# Reading a nanobody interface on Cas2

The target was Cas2 from Alphaproteobacteria, a CRISPR-associated endoribonuclease. Its site combined parts of two helices with a short stretch of strand and nearby loops, mixing acidic and hydrophobic side chains. Every structure and outcome here was computed, with each effect taken from a comparison of predicted interfaces rather than from measurement.

Target sequence: MALFVISYDLHNQRDYPRIWQRLEELGAAKLLESLWLLDINNSTTEVRDHLKSYIDQDDSLAVIELKQGSMWATVRAMPNGINWLKQHLRS

Starting nanobody, 124 residues: QVQLVESGGGLVQAGGSLRLSCAASGRGFRYYSMGWFRQAPGKEREFVAAIYVNGRTTYYADSVKGRFTISRDNAKNTVYLQMNSLKPEDTAVYYCAAVGLLGDPRDPGLAAYWGQGTQVTVSS

Predicted structure:
């Protein structure tokens, strides 16, 4: 079990970016337009390498592991992401 | 370390319906996409249906589209296959499989765990 923050910068205009569908398939929760939260039993580098296939060559991707006890605060974040934070981390 | 047990198979008349269940025991069901496969006598095991952990993204073999529905209940650690409008060619042993989230649940070579199988027989 490992918890991740995932964020990206996508340069090509798309109605439904490929990485959105993949993150939904993995059970990730969207917190902001380009920031997702993921609970998965893989390493940081495995997650990065996998998600890299779903963005273009000029796009950027960051995968950051959250540790037990990480604090959080949000303003006008998306409900599914807030619920994920409440379930996996304390605030 | 997940154990998978299928149930719900049996003998049914053509045009009938069956609902298969796959109960998972052990920890970490939420870390697996799930698939149903089937194997008829003298044939290779073939893909039937798959569902990702999100419970919404599904795939079906062309031969079962519109007739079969896969679903999962993560609270009960169970995957279902609702089989409607059954045909004699649906006769097979049906297997449940668990595939890691980064894998493809349609590929039997990527399955980490298999159930024992349940027999479905469709008579004309």
């Amino acid at each position: 079990m490992a918890l991740f923050v995932i964020s990206y910068d996508l340069h090509n205009q798309r109605d439904y970016p490929r990485i959105w569908q993949r993150l939904e398939e993995l059970g990730a929760a969207k917190l902001l337009e380009s920031l997702w939260l993921l609970d998965i039993n893989n390493s940081t580098t495995e997650v990065r390498d996998h998600l890299k296939s779903y963005i273009d060559q000029d796009d950027s991707l960051a995968v950051i592991e959250l540790k037990q006890g990480s604090m959080w605060a949000t303003v006008r974040a998306m409900p599914n992401g807030i619920n994920w934070l409440k379930q996996h981390l304390r605030s | 370390q997940v154990q998978l047990v299928e149930s719900g198979g049996g003998l049914v008349q053509a045009g009938g319906s069956l609902r298969l269940s796959c109960a998972a025991s052990g920890r970490g069901f939420r870390y697996y996409s799930m698939g149903w496969f089937r194997q008829a006598p003298g044939k290779e095991r073939e893909f039937v249906a798959a569902i990702y952990v999100n419970g919404r993204t599904t795939y079906y073999a062309d031969s079962v589209k519109g007739r079969f529905t896969i679903s999962r209940d993560n609270a009960k650690n169970t995957v279902y296959l609702q089989m409607n409008s059954l045909k004699p060619e649906d006769t097979a042993v049906y297997y449940c499989a668990a595939v890691g989230l980064l894998g493809d649940p349609r590929d039997p070579g990527l399955a980490a765990y298999w159930g024992q199988g349940t027999q479905v027989t469709v008579s004309s």

Numbering runs sequentially along each chain, not by an antibody scheme. In the binder's CDR1, Arg30 formed a salt bridge with target Asp39, while Tyr31 hydrogen-bonded to Asp39 and lay against Met1, Ile40 and Asn41. In CDR2, Tyr52 and Thr57 rested on target Glu25, Val53 met Leu26, and Asn54 hydrogen-bonded to the Glu24 backbone. In CDR3, Leu101 touched target Ile40 and made a backbone hydrogen bond to Arg22, while Leu102 nestled among Leu26, Ile40, Asn42 and His50.

All swaps were in the binder. Each mutant was built on and compared with the reference, the best design up to that point.

1. Per the model, R30F/V53Y probably lowered affinity sharply. Phe30 could not replace the salt bridge to target Asp39, and Tyr53 put a large ring where a compact valine had met target Leu26. The mutant had no reliable placement, so lost charge and crowding were both only possible causes.

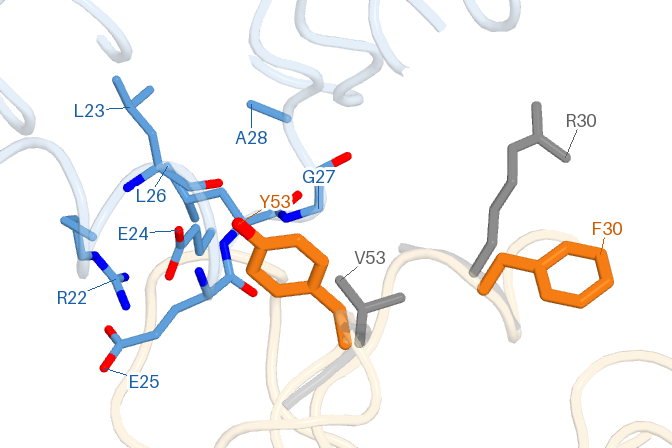
R30F/V53Y laid onto the earlier design's pose near target Glu24, Glu25 and Leu26, with old side chains gray, new ones orange and target residues blue. The close-ups each come from a single predicted structure, whose polar contacts are dashed; the text follows the consensus of the predictions, so the two can differ.

2. Our model estimated that Y31F/Y52G greatly diminished binding. Phe31 lacked the hydroxyl for hydrogen bonding to target Asp39, and Gly52 left no side chain to cover target Glu25. Either loss could have mattered, and no dependable complex emerged to tell them apart.

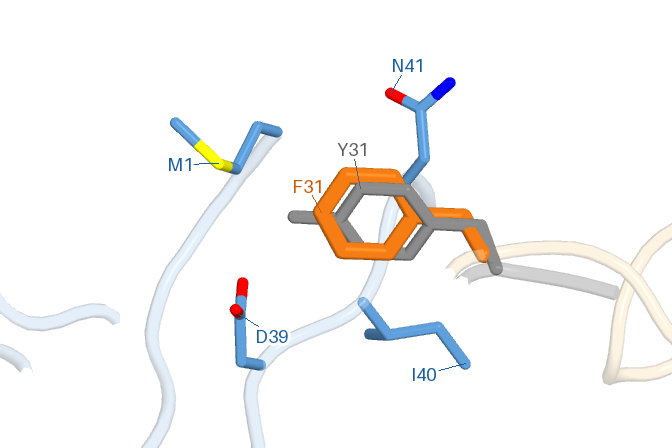
Y31F with target Met1, Asp39, Ile40 and Asn41.

3. Variant Y31I/L102I was predicted to be strongly affinity-lowering. Position 31 lost both ring and hydroxyl. Isoleucine branches closer to the backbone than leucine, which may have spoiled the fit of residue 102 between target Leu26 and Ile40, though the docking was too uncertain to show it.

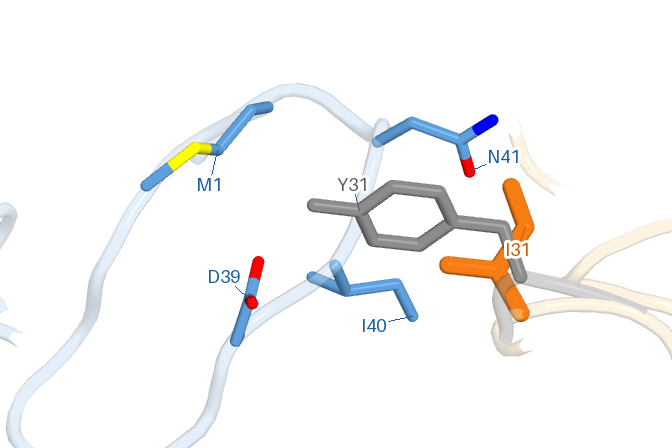
Y31I laid onto the earlier design's pose, beside target Met1, Asp39, Ile40 and Asn41.

4. In the predictions, R30S/Y52D seemed to bind far less strongly than the reference. Serine could not supply the charge that Arg30 had offered target Asp39, and Asp52 brought an acid to where tyrosine had rested on target Glu25. The model found no convincing arrangement.

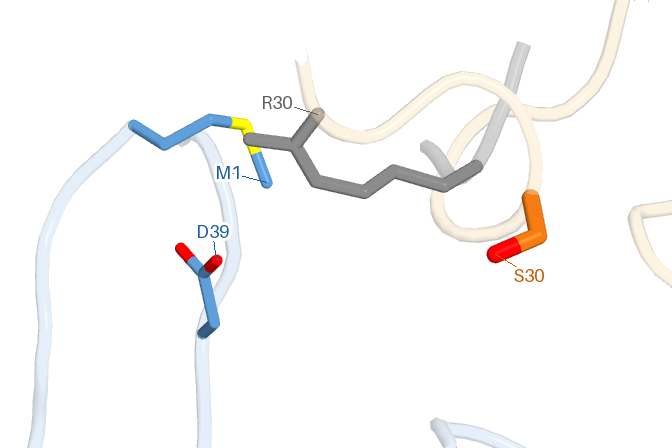
R30S with target Met1 and Asp39.

5. Per the model, Y52D alone probably cut affinity severely, again leaving the pose unresolved. Repulsion from target Glu25 and the loss of nonpolar surface were plausible reasons. Since this swap was so costly by itself, the previous mutant said little about Arg30.

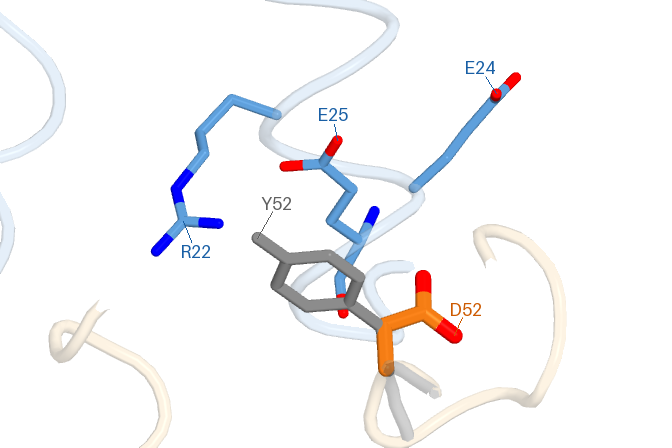
Y52D laid onto the earlier design's pose, near target Arg22, Glu24 and Glu25.

6. Our model estimated that Y31V/L101M weakened binding greatly. Valine was too short to reproduce the spread of Tyr31 from target Met1 to Asn41, while Met101 offered a longer, more flexible chain beside target Ile40. Without a trustworthy structure, neither swap could be singled out.

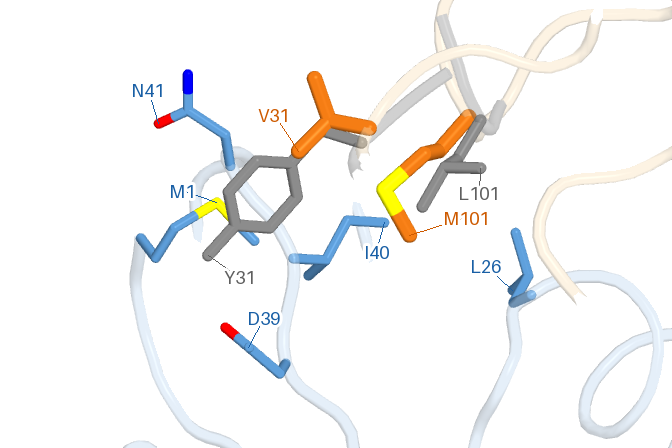
Y31V/L101M with target Met1, Leu26, Asp39, Ile40 and Asn41.

7. Variant R30Y/L102V was computed to be heavily affinity-lowering, with no settled binding mode. Tyr30 could donate a hydrogen bond but had no charge for target Asp39. Val102 may also have fallen short in the hollow that leucine had filled between target Leu26, Ile40 and His50.

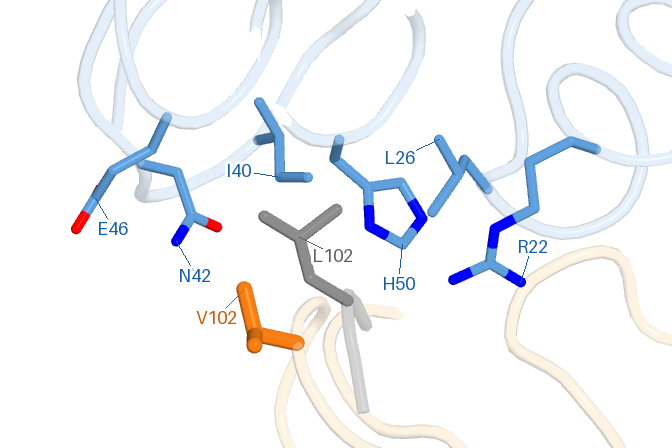
L102V laid onto the earlier design's pose, among target Leu26, Ile40, Asn42 and His50.

8. Y31G/T57W appeared, in the model, to bind much more weakly than the reference. Glycine removed the whole side chain that had engaged target Asp39 and its neighbors, and tryptophan added considerable bulk where Thr57 had met target Glu25. The placement was too doubtful to separate these effects.

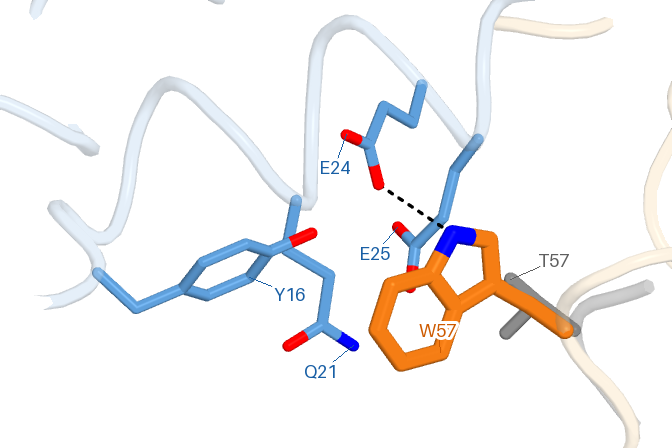
T57W with target Tyr16, Gln21, Glu24 and Glu25.

9. Per the model, Y31D probably reduced affinity by a wide margin. Asp31 kept contact with target Met1 but lost Asp39, Ile40 and Asn41, and the neighboring salt bridge from binder Arg30 to Asp39 disappeared too. This single swap suggested that a short acid neither covered the patch nor suited its negative charge.

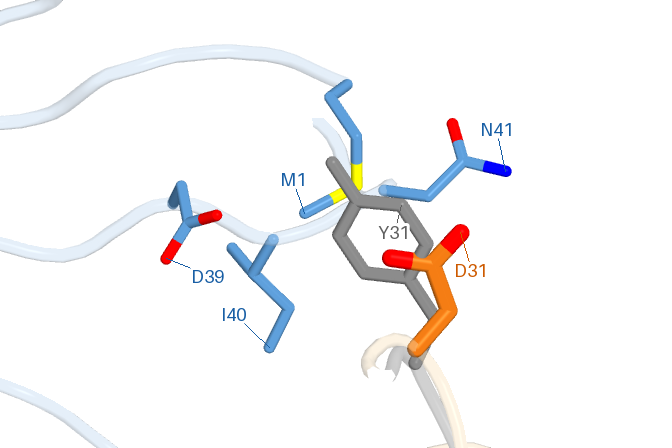
Y31D with target Met1, Asp39, Ile40 and Asn41.

10. Our model estimated that L102V/G103R diminished binding drastically. Valine again shortened the side chain facing target Leu26 and Ile40. Gly103 had only grazed target Arg22, and arginine there might have added repulsion or restricted the loop, but no credible pose was available to check.

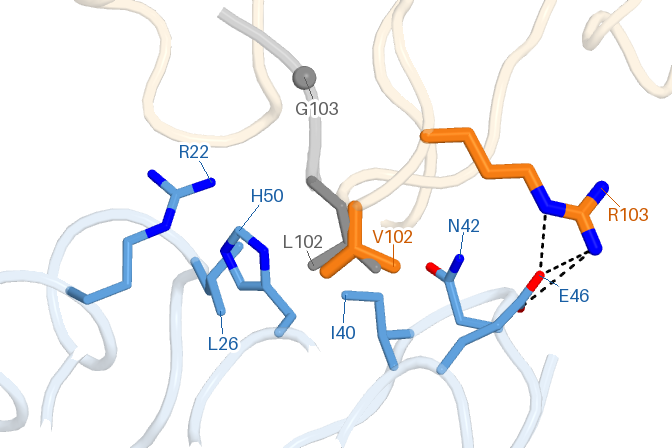
L102V/G103R with target Arg22, Leu26, Ile40 and His50.

11. Variant Y52R/N54L came out as strongly affinity-lowering in the prediction. Arg52 might have paired with target Glu25, yet the model could not place the binder with any certainty. Leu54 lacked the amide suited to hydrogen bonding with the target's Glu24 backbone, so the result could not be pinned on arginine.

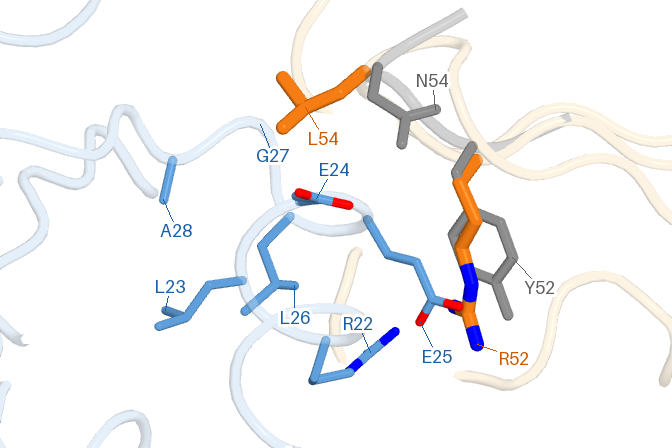
Y52R/N54L laid onto the earlier design's pose, near target Arg22, Glu24, Glu25 and Leu26.

12. The modelled R30I/Y59D variant seemed to bind far more weakly than the reference and had no well-defined position. Isoleucine gave up the salt bridge to target Asp39. Tyr59 in CDR2 had only brushed target Gln21 and Glu25, but an aspartate there brought negative charge toward an already acidic surface.

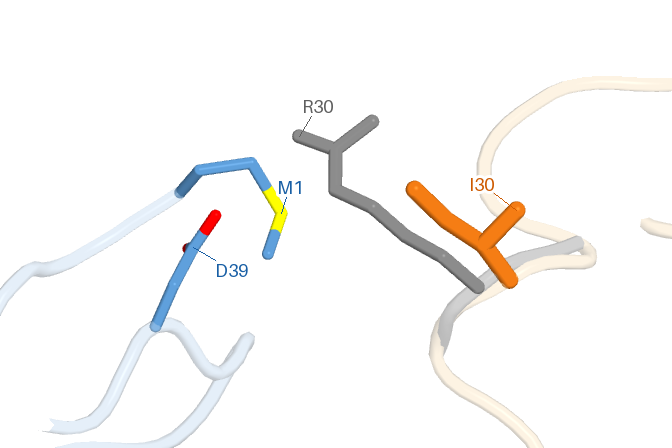
R30I with target Met1 and Asp39.

13. Per the model, Y52L/G109S probably boosted affinity, and it became the reference. Leu52 rested on target Glu25 as tyrosine had, perhaps suiting the nonpolar stem of that glutamate. Position 109 in CDR3 had no persistent target contact before or after, and binder Asn54 stopped packing against target Glu24. The contacts did not reveal which swap helped.

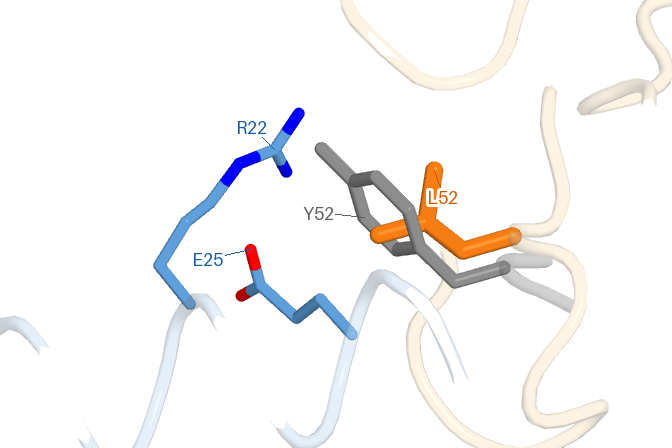
Y52L with target Arg22 and Glu25.

14. Our model estimated that S33N improved binding, so it was carried forward alongside Y52L/G109S. Neither serine nor asparagine at this CDR1 position touched the target consistently. The gain belonged to this swap, but the contacts did not explain it; support for the binder's own loops was one possibility.

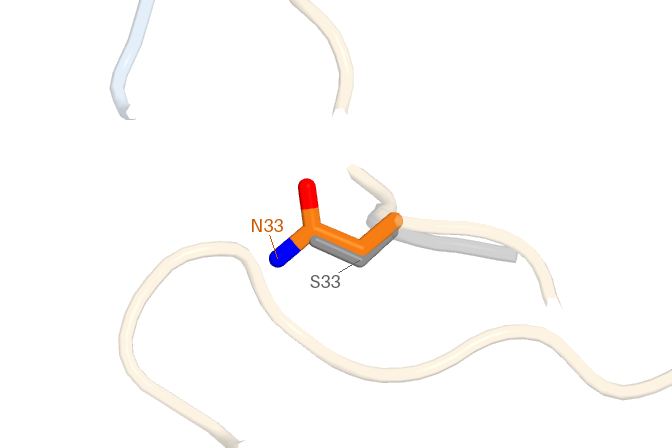
S33N, with no target residue close enough to be drawn.

15. Variant Y31M/N54S was predicted to be sharply affinity-lowering. Met31 still lay against target Met1, Asp39 and Ile40 but lost Asn41 and the hydrogen bond to Asp39. Asn54 had by now settled against target Glu25, whereas the shorter serine only skimmed Glu24 and Glu25. Loosening in both loops may have added up.

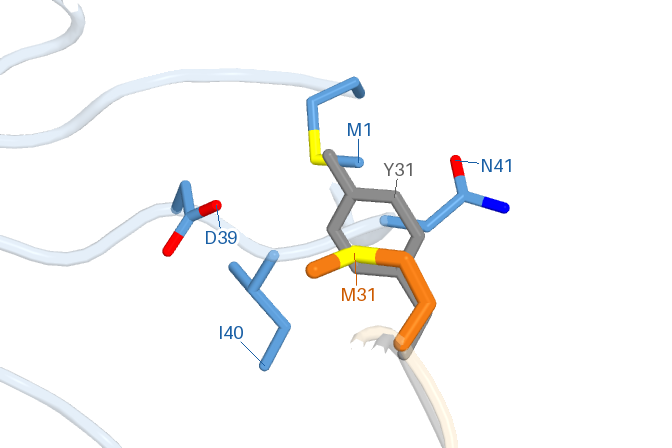
Y31M with target Met1, Asp39, Ile40 and Asn41.

16. In the model, L101A/G103K seemed to bind more strongly than the reference, and it took over that role. Ala101 kept both the backbone hydrogen bond to target Arg22 and the contact with Ile40, suggesting that leucine's bulk was unnecessary. Lys103, like the glycine in that reference, made no lasting target contact. Its charge might have complemented the acidic site from a distance, but neither swap was tested alone.

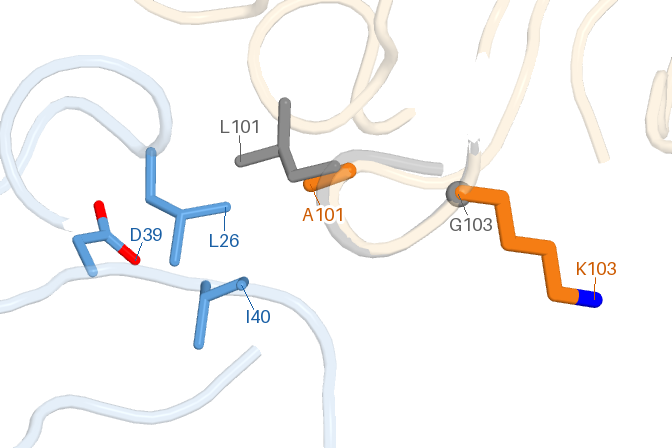
L101A/G103K with target Leu26, Asp39 and Ile40.

17. Per the model, Y31F/A101K probably lowered affinity, and the reference stayed. Phe31 preserved the tyrosine's packing but lost its hydrogen bond to target Asp39. Lys101 retained the contacts with target Arg22 and Ile40, and added a salt bridge to Asp39 and hydrogen bonds to the Leu26 and Asp39 backbones. These apparently failed to offset the missing hydroxyl, the cost of confining a lysine, or both.

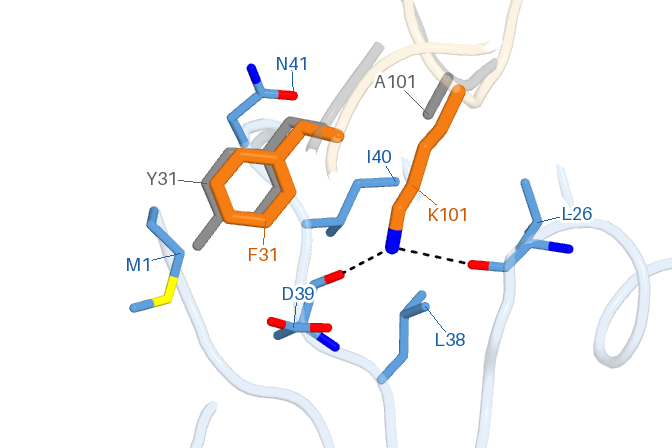
Y31F/A101K with target Met1, Leu26, Asp39, Ile40 and Asn41.

The best design overall was mutant 16, carrying S33N/Y52L/L101A/G103K/G109S. It was predicted to bind far better than the starting nanobody, with a confidently modelled interface.

Final sequence: QVQLVESGGGLVQAGGSLRLSCAASGRGFRYYNMGWFRQAPGKEREFVAAILVNGRTTYYADSVKGRFTISRDNAKNTVYLQMNSLKPEDTAVYYCAAVGALKDPRDPSLAAYWGQGTQVTVSS

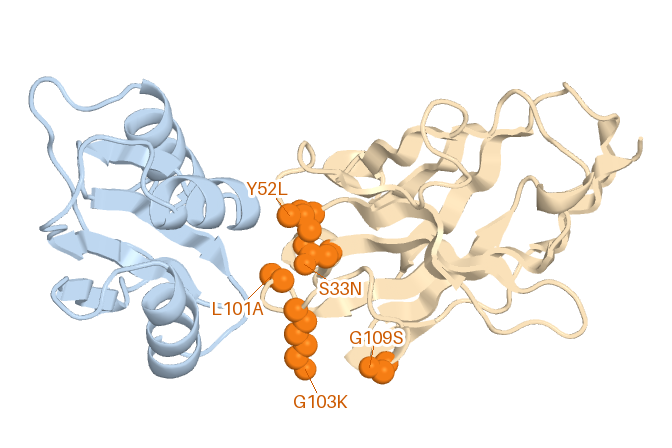
The whole final complex, with the target pale blue, the binder pale orange and side chains that differ from the start as orange spheres.

The predictions favored a binder that met target Asp39 with a positive charge at position 30 and a hydroxyl-bearing ring at 31. Every mutant lacking Arg30 or Tyr31 fared worse, although only Y31D isolated either position. They also favored keeping Leu102, which in the final design lay among target Leu26, Ile40, Asn42, Glu46 and His50. Isoleucine and valine there appeared only in poorly ranked double mutants.

Along target Glu24 to Leu26, the preferred design used a medium-sized hydrophobic leucine at 52, a compact Val53 and Thr57, and the Asn54 amide for a backbone hydrogen bond. A small alanine sufficed at 101, where the bond to target Arg22 came from the binder's backbone. Away from steady contact, Asn33 helped, while Lys103 and Ser109 came with gains that could not be assigned to them.

Above all, the predictions argued against acidic side chains at 31 and 52, facing the target's own carboxylates, and against assuming that extra polar contacts would make a better design.